The target is a 2OG-Fe dioxygenase family protein from Paenibacillus mucilaginosus.

Target sequence: MVRRHVRPPRAGERLGHQDHQYRILAKPQEAGLPTPEGIHRDGTTFILTFLIERCSIEGGETGIYSLNREPIGRLTLAEPMDCIIGDDRRTMHGVTPVTLRPGAESGYRDVLIAAFTKIPRGND

Starting nanobody, numbered sequentially along the chain: QVKLEESGGGLVQAGGSLRLSCAASERLSDGNAMAWFRQAPGAEREFVAVIFNFPPMAYYADSVKGRFTISRDNAKVTVYLQMNNLKREDTAVYFCAVTKGYYVSGRPEEYAYWGQGTQVTVSS

Backbone model:
């Protein structure tokens, strides 16, 4: 389980923070699509993707790209609590499909996505 | 080449406290994270805690949750580890490390720069 140490916002200071847990299923003859929209940006400042679990799947590789869609890196979350940091202002990202390992009847990729948007601070 | 220098280690009685510091020789990017690892005699390096340069997020190994706090001072590019309620099993050399890039993990091989370590010894 991922534990975070995020302080609460103070009066006039806004850190837009949304957490979503996603399970992407893989089935026989049907790959799971973590990013069905493909390479994209989420319109945030930073996006953190934490692995919760990989069960009986292959794939799920994160590609990181420049704003001109040039590859910067490829990273696969391997262990629970591993995290990929995305600078959404300067990069784009996408995740390859997840498919079942041979012999499996079902599988999934569970991630926690924490998105942070820096909001201008008022009087403090 | 980032150089890391740890300090603050020493001998302390069980139940006591210590604060470790790690100073980096230069400013780190927002995509880096700084971590503490420890190594007891005859053991492999073990993840202790990590803090992101941005957003201000931290997470911990289960063995130290609630007792240790990682924090940073970005003006000096210094990371701290406050260790409270120390136990004999916390005895180890503590190492500071910086991630290679955008991937944060509990595995030592994902870190590019390491300090030389500072000894912490907890007596009964």

All structures and outcomes described here are computational predictions, untested by experiment.

The first trial, F52Y/Y103S, is predicted to diminish binding relative to the starting design, which remains the parent. In the parent, CDR2 residue Phe52 rests on target Leu48, Phe50, Cys83 and Ile85. CDR3 residue Tyr103 lies against target Leu75, Leu77 and Asp82 through Ile84, hydrogen bonding to Asp82 and the backbone of Thr76 and Ala78. The variant cannot be placed reliably, but serine is probably too short to replace that network.

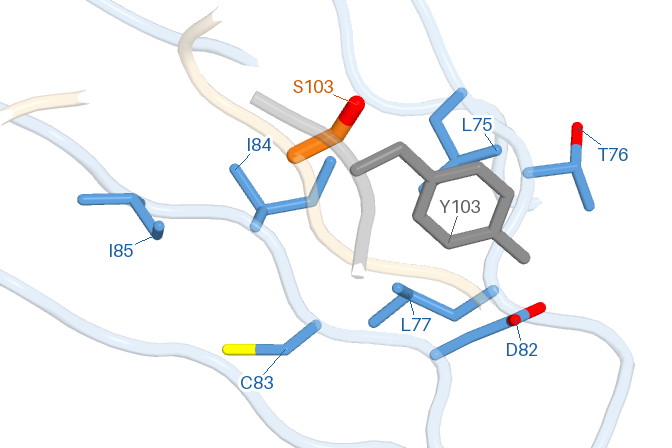
Y103S, with the old side chain in gray, the new in orange, and target residues including Leu75, Leu77 and Asp82 in blue. Only one of the repeated predictions is pictured each time, with dashes for its possible hydrogen bonds; the text counts only contacts that most of the models share.

With F52M/F54L, the modelled interaction gets weaker. Binder Met52 keeps target Leu48 and Ile85 but loses Phe50 and Cys83, while binder Leu54 keeps target Phe46 but loses Lys118. The nanobody shifts, and new contacts from CDR3 apparently fail to compensate for the reduced hydrophobic coverage by CDR2.

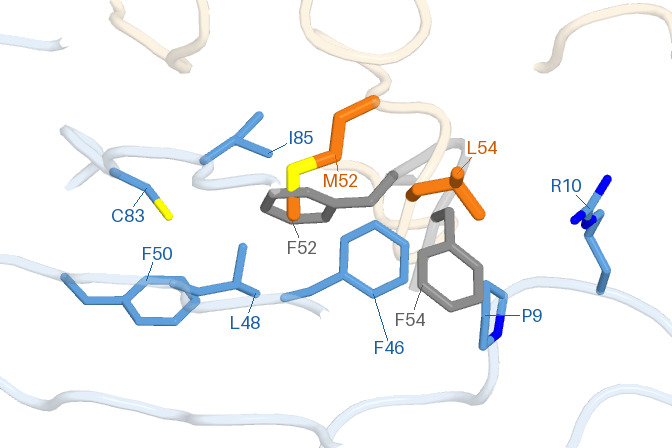
F52M/F54L near target Phe46, Leu48, Phe50 and Ile85.

A58K/Y102E/Y103F/R107Y is predicted to destabilize the complex greatly, leaving no dependable binding mode. The mutations remove the hydroxyl of binder Tyr103, the Tyr102 ring beside target Ile85, and the salt bridge from binder Arg107 to target Asp82. Any of these could contribute, as could replacing binder Ala58, whose backbone pairs with target His5.

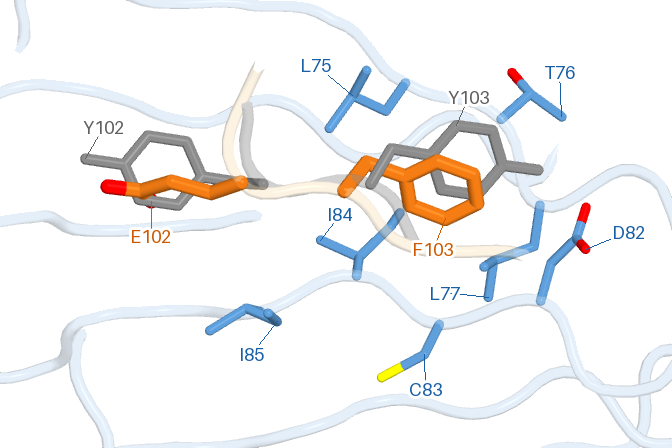
Y103F and Y102E laid onto the parent's pose, with target Leu75, Asp82 and Ile85.

P55V/M57L is predicted to boost binding, and this variant becomes the parent. Binder Val55 retains target Phe116 and exchanges Leu48 for Leu15. Binder Leu57 touches only target Pro9, whereas methionine reached Arg4, Val6, Leu48, Phe50 and Phe116. Meanwhile, binder Phe54 leaves target Lys118 and gains Leu48 and Phe116. A better fit of the whole loop may explain the gain, despite loss of the backbone bond to target His5.

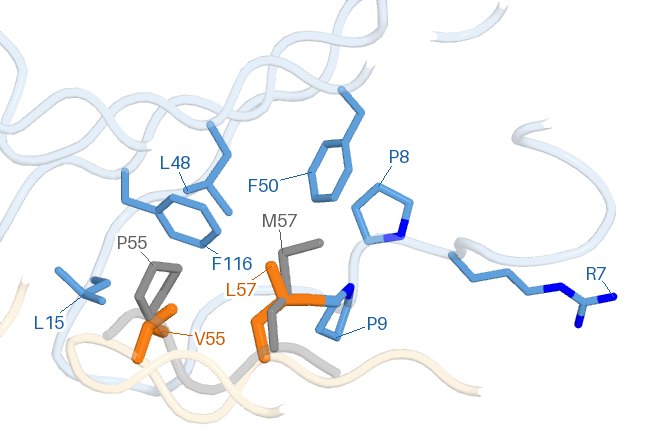
P55V/M57L among target Pro9, Leu15, Leu48 and Phe116.

D30N/L57I leaves predicted binding about the same, and the parent is kept. In CDR1, Asn30 meets target Phe46 just as aspartate did. Binder Ile57 trades target Pro9 for Leu48 and Phe116, while binder Phe54 loses its contact with the latter, suggesting that neighboring side chains can take turns covering this surface.

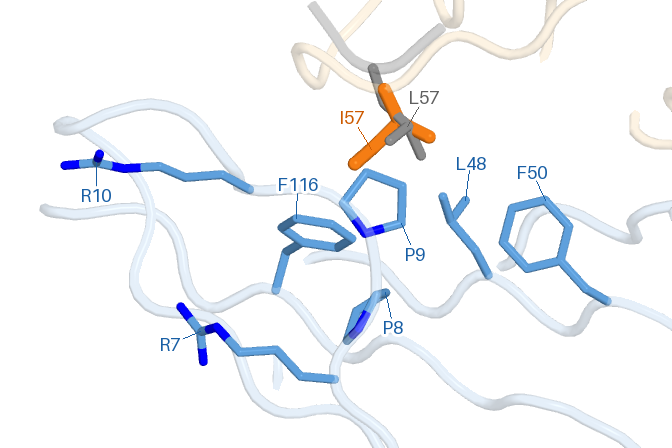
L57I with target Pro9, Leu48 and Phe116.

The next trial, F54D/Y103T, weakens the modelled interaction. Binder Asp54 keeps only target Phe46 from a broad hydrophobic contact and brings a negative charge near target Asp87, which probably repels it. Binder Thr103 still touches target Leu75 and Ile84 but makes none of tyrosine's hydrogen bonds, and the nanobody changes position.

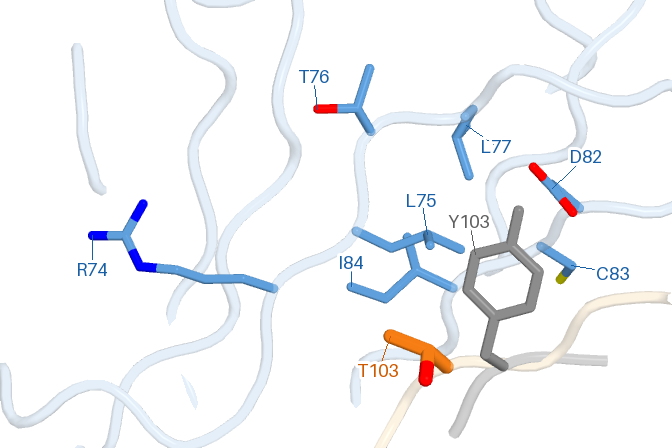
Y103T beside target Leu75, Leu77, Asp82 and Ile84.

Y102N/Y103S is predicted to diminish binding sharply. In the parent, Tyr102 leans on target Ile85 and pairs with its backbone, next to the Tyr103 network. Two small polar residues presumably bury too little of these hydrophobic strands, although the variant's placement is too uncertain to show which contacts survive.

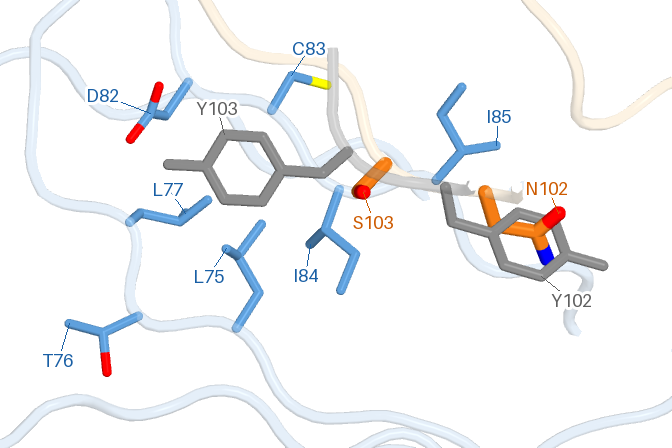
Y102N/Y103S with target Leu75, Asp82, Ile84 and Ile85.

A large destabilization of the complex is predicted for F52L/Y59F, with no trustworthy arrangement of the two proteins. Leucine offers less surface than binder Phe52 to the patch around target Phe50, and phenylalanine lacks the hydroxyl that links binder Tyr59 to the backbone of target Met81. Both changes look conservative, but either could remove an anchor.

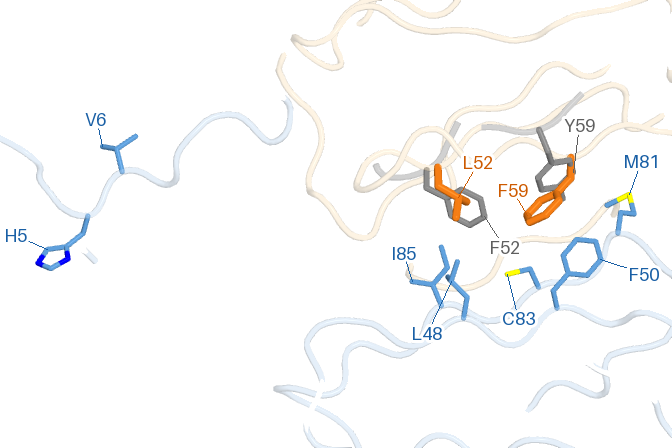
F52L/Y59F near target Leu48, Phe50, Met81 and Cys83.

Under F54P/A58L/Y103S/G106H, the modelled interaction gets much weaker, and the nanobody's position becomes uncertain. The parent's Ala58 has no lasting contact and its Gly106 only grazes target Asp82. Losing the well-packed rings of binder Phe54 and Tyr103 is therefore the likelier cause, though altered loop shapes may also matter.

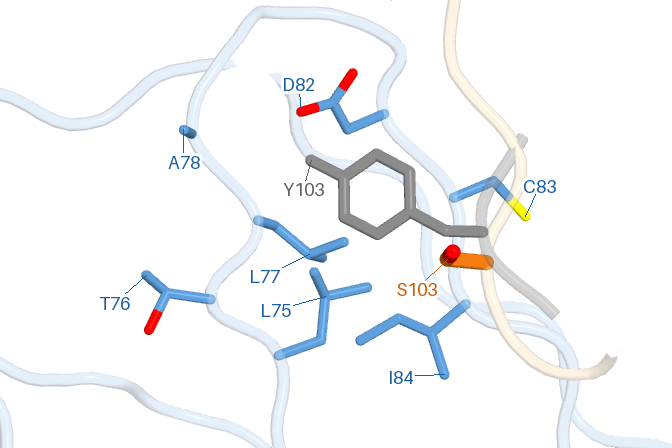
Y103S beside target Leu75, Thr76, Ala78 and Asp82.

N32Q/P56D/G101P/G106R is predicted to stabilize the complex, and all four mutations are carried forward. Binder Arg106 now lies against target Met81, and binder Gln32 brushes target Ile85. Binder positions 56 and 101 make no persistent contact before or after, while binder Tyr59 and Tyr102 lose packing against target Phe50 and Ile85, respectively. Arginine's long side chain may add useful burial and proline may stiffen CDR3, but their effects cannot be separated.

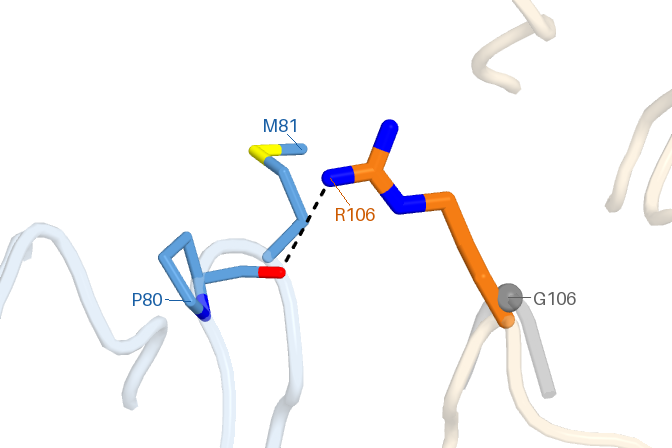
G106R with target Pro80 and Met81.

V104K/S105N is predicted to diminish binding severely. The parent's Val104 pairs with the backbone of target Cys83 and rests on Ile85, while its Ser105 hydrogen bonds to target Asp82. No reliable complex emerges for the variant. Lysine would put a charge on a hydrophobic strand, and asparagine may not reproduce serine's bonding geometry.

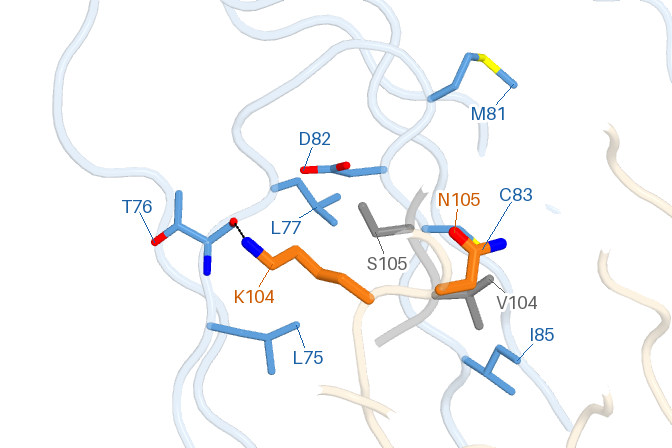
V104K/S105N near target Asp82, Cys83 and Ile85.

With G31T/F54M, the modelled interaction gets stronger, giving a new parent. Binder Thr31 settles against target Ile85, which glycine hardly reached. Binder Met54 keeps target Phe46 but gives up Leu48, Ile85 and Phe116, and binder Asp30 moves near the like-charged target Asp87. The threonine contact may help, but the contacts alone do not explain the net gain.

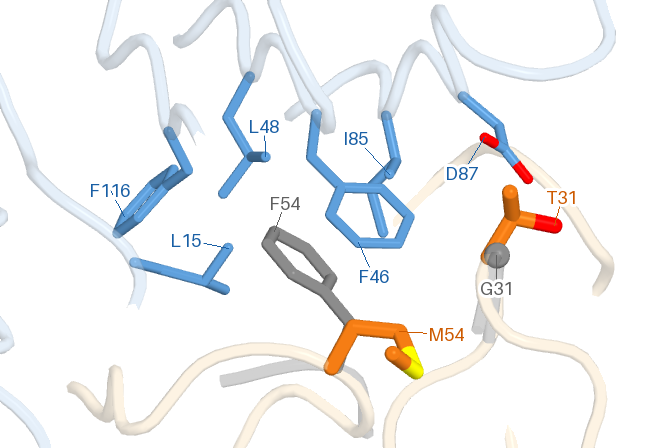
G31T/F54M among target Phe46, Leu48, Ile85 and Asp87.

D56I/Y102I is predicted to destabilize the complex. Binder Ile56 gains a contact with target Arg7. Binder Ile102 preserves the backbone bond to target Ile85 but touches Leu75 in place of Ile64, and binder Arg107 loses its salt bridge to target Glu79. The tyrosine side chain may thus contribute beyond backbone pairing, although removing the aspartate could also matter.

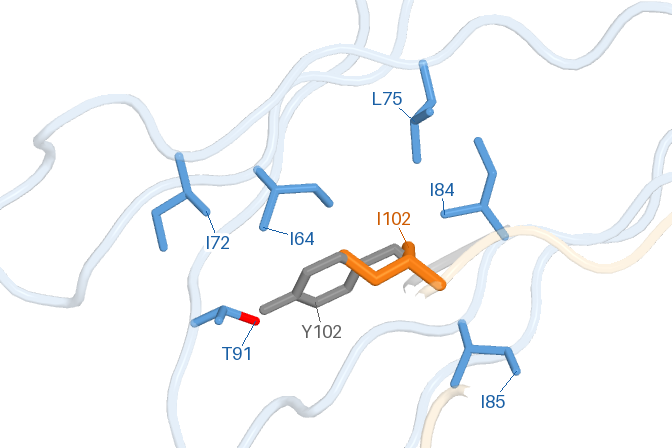
Y102I with target Ile64, Leu75 and Ile85.

F52E/V55A/Y103W/V104I makes the modelled interaction far weaker. Binder Glu52 retains only target Leu48, and binder Trp103 covers tyrosine's site without its hydrogen bonds. Binder Ala55 and Ile104 preserve their predecessors' contacts, but CDR1 loses target Phe46 and Ile85. A charge on the hydrophobic patch and the missing hydroxyl are both plausible causes.

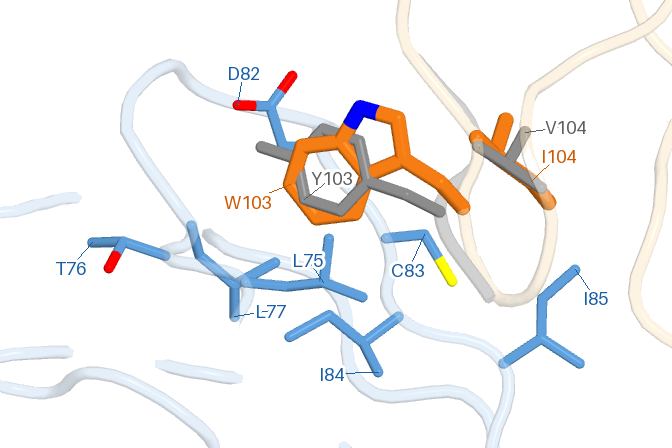
Y103W and V104I beside target Leu75, Asp82, Cys83 and Ile85.

Y59G/S105I is predicted to diminish binding. Binder Gly59 loses both the packing and the hydrogen bond to target Met81. Binder Ile105 presses against target Leu75 and Asp82 without serine's hydrogen bond. Binder Tyr103 also exchanges its bonds to the backbone of target Thr76 and Ala78 for one to Arg74, perhaps because isoleucine crowds it.

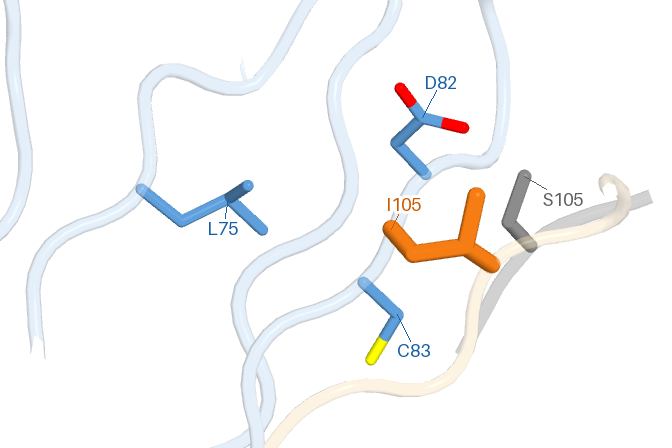
S105I with target Leu75, Asp82 and Cys83.

F52Y/D56P leaves the modelled interaction essentially unchanged and is not retained. Binder Tyr52 covers the same residues as phenylalanine. Binder Pro56 and Leu57 gain target Leu15 and Phe116, respectively, while binder Arg106 loses target Met81. This tolerance of tyrosine suggests that Y103S drove the loss in the first trial, albeit in a different parent.

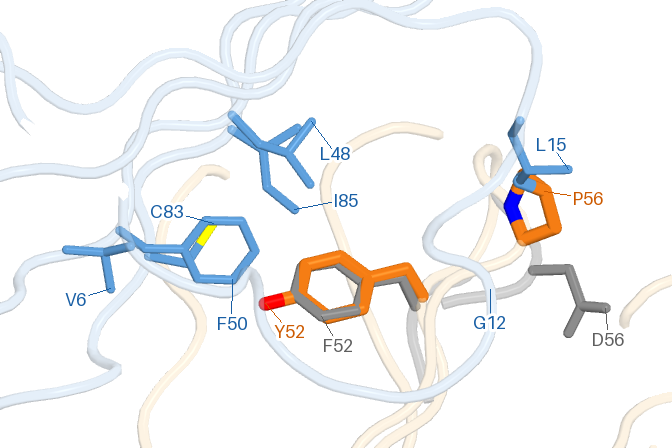
F52Y/D56P near target Leu15, Leu48, Phe50 and Ile85.

The best design carries G31T/N32Q/F54M/P55V/P56D/M57L/G101P/G106R and is predicted to bind far better than the starting nanobody, with a confidently modelled interface.

Final sequence: QVKLEESGGGLVQAGGSLRLSCAASERLSDTQAMAWFRQAPGAEREFVAVIFNMVDLAYYADSVKGRFTISRDNAKVTVYLQMNNLKREDTAVYFCAVTKPYYVSRRPEEYAYWGQGTQVTVSS

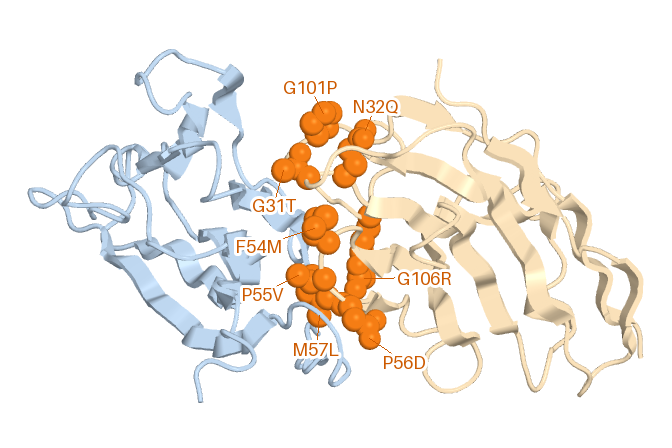
The final complex, with the target in pale blue, the binder in pale orange, and side chains that differ from the start as orange spheres.

Against this target, the predictions favor a CDR3 whose backbone at positions 102 and 104 pairs with target Ile85 and Cys83, with tyrosine at 102 and a hydrophobic residue such as valine at 104. Binder Tyr103 appears central, combining ring packing with hydrogen bonds: every variant replacing it fares worse, although each carries other mutations. The acidic target residues Asp82 and Glu79 are well served by the small hydroxyl side chain of binder Ser105 and the positive charge of binder Arg107.

In CDR2, the predictions favor an aromatic ring at 52 over target Leu48, Phe50, Cys83 and Ile85, and tyrosine at 59 against target Met81. Binder positions 54, 55 and 57 accept more than one hydrophobic residue, and side chains replacing glycine at 31 and 106 add contacts in improved variants. The changes to avoid are those that put charges on the hydrophobic strands, shrink the rings at binder positions 52, 102 and 103, or remove the hydroxyls at 59, 103 and 105.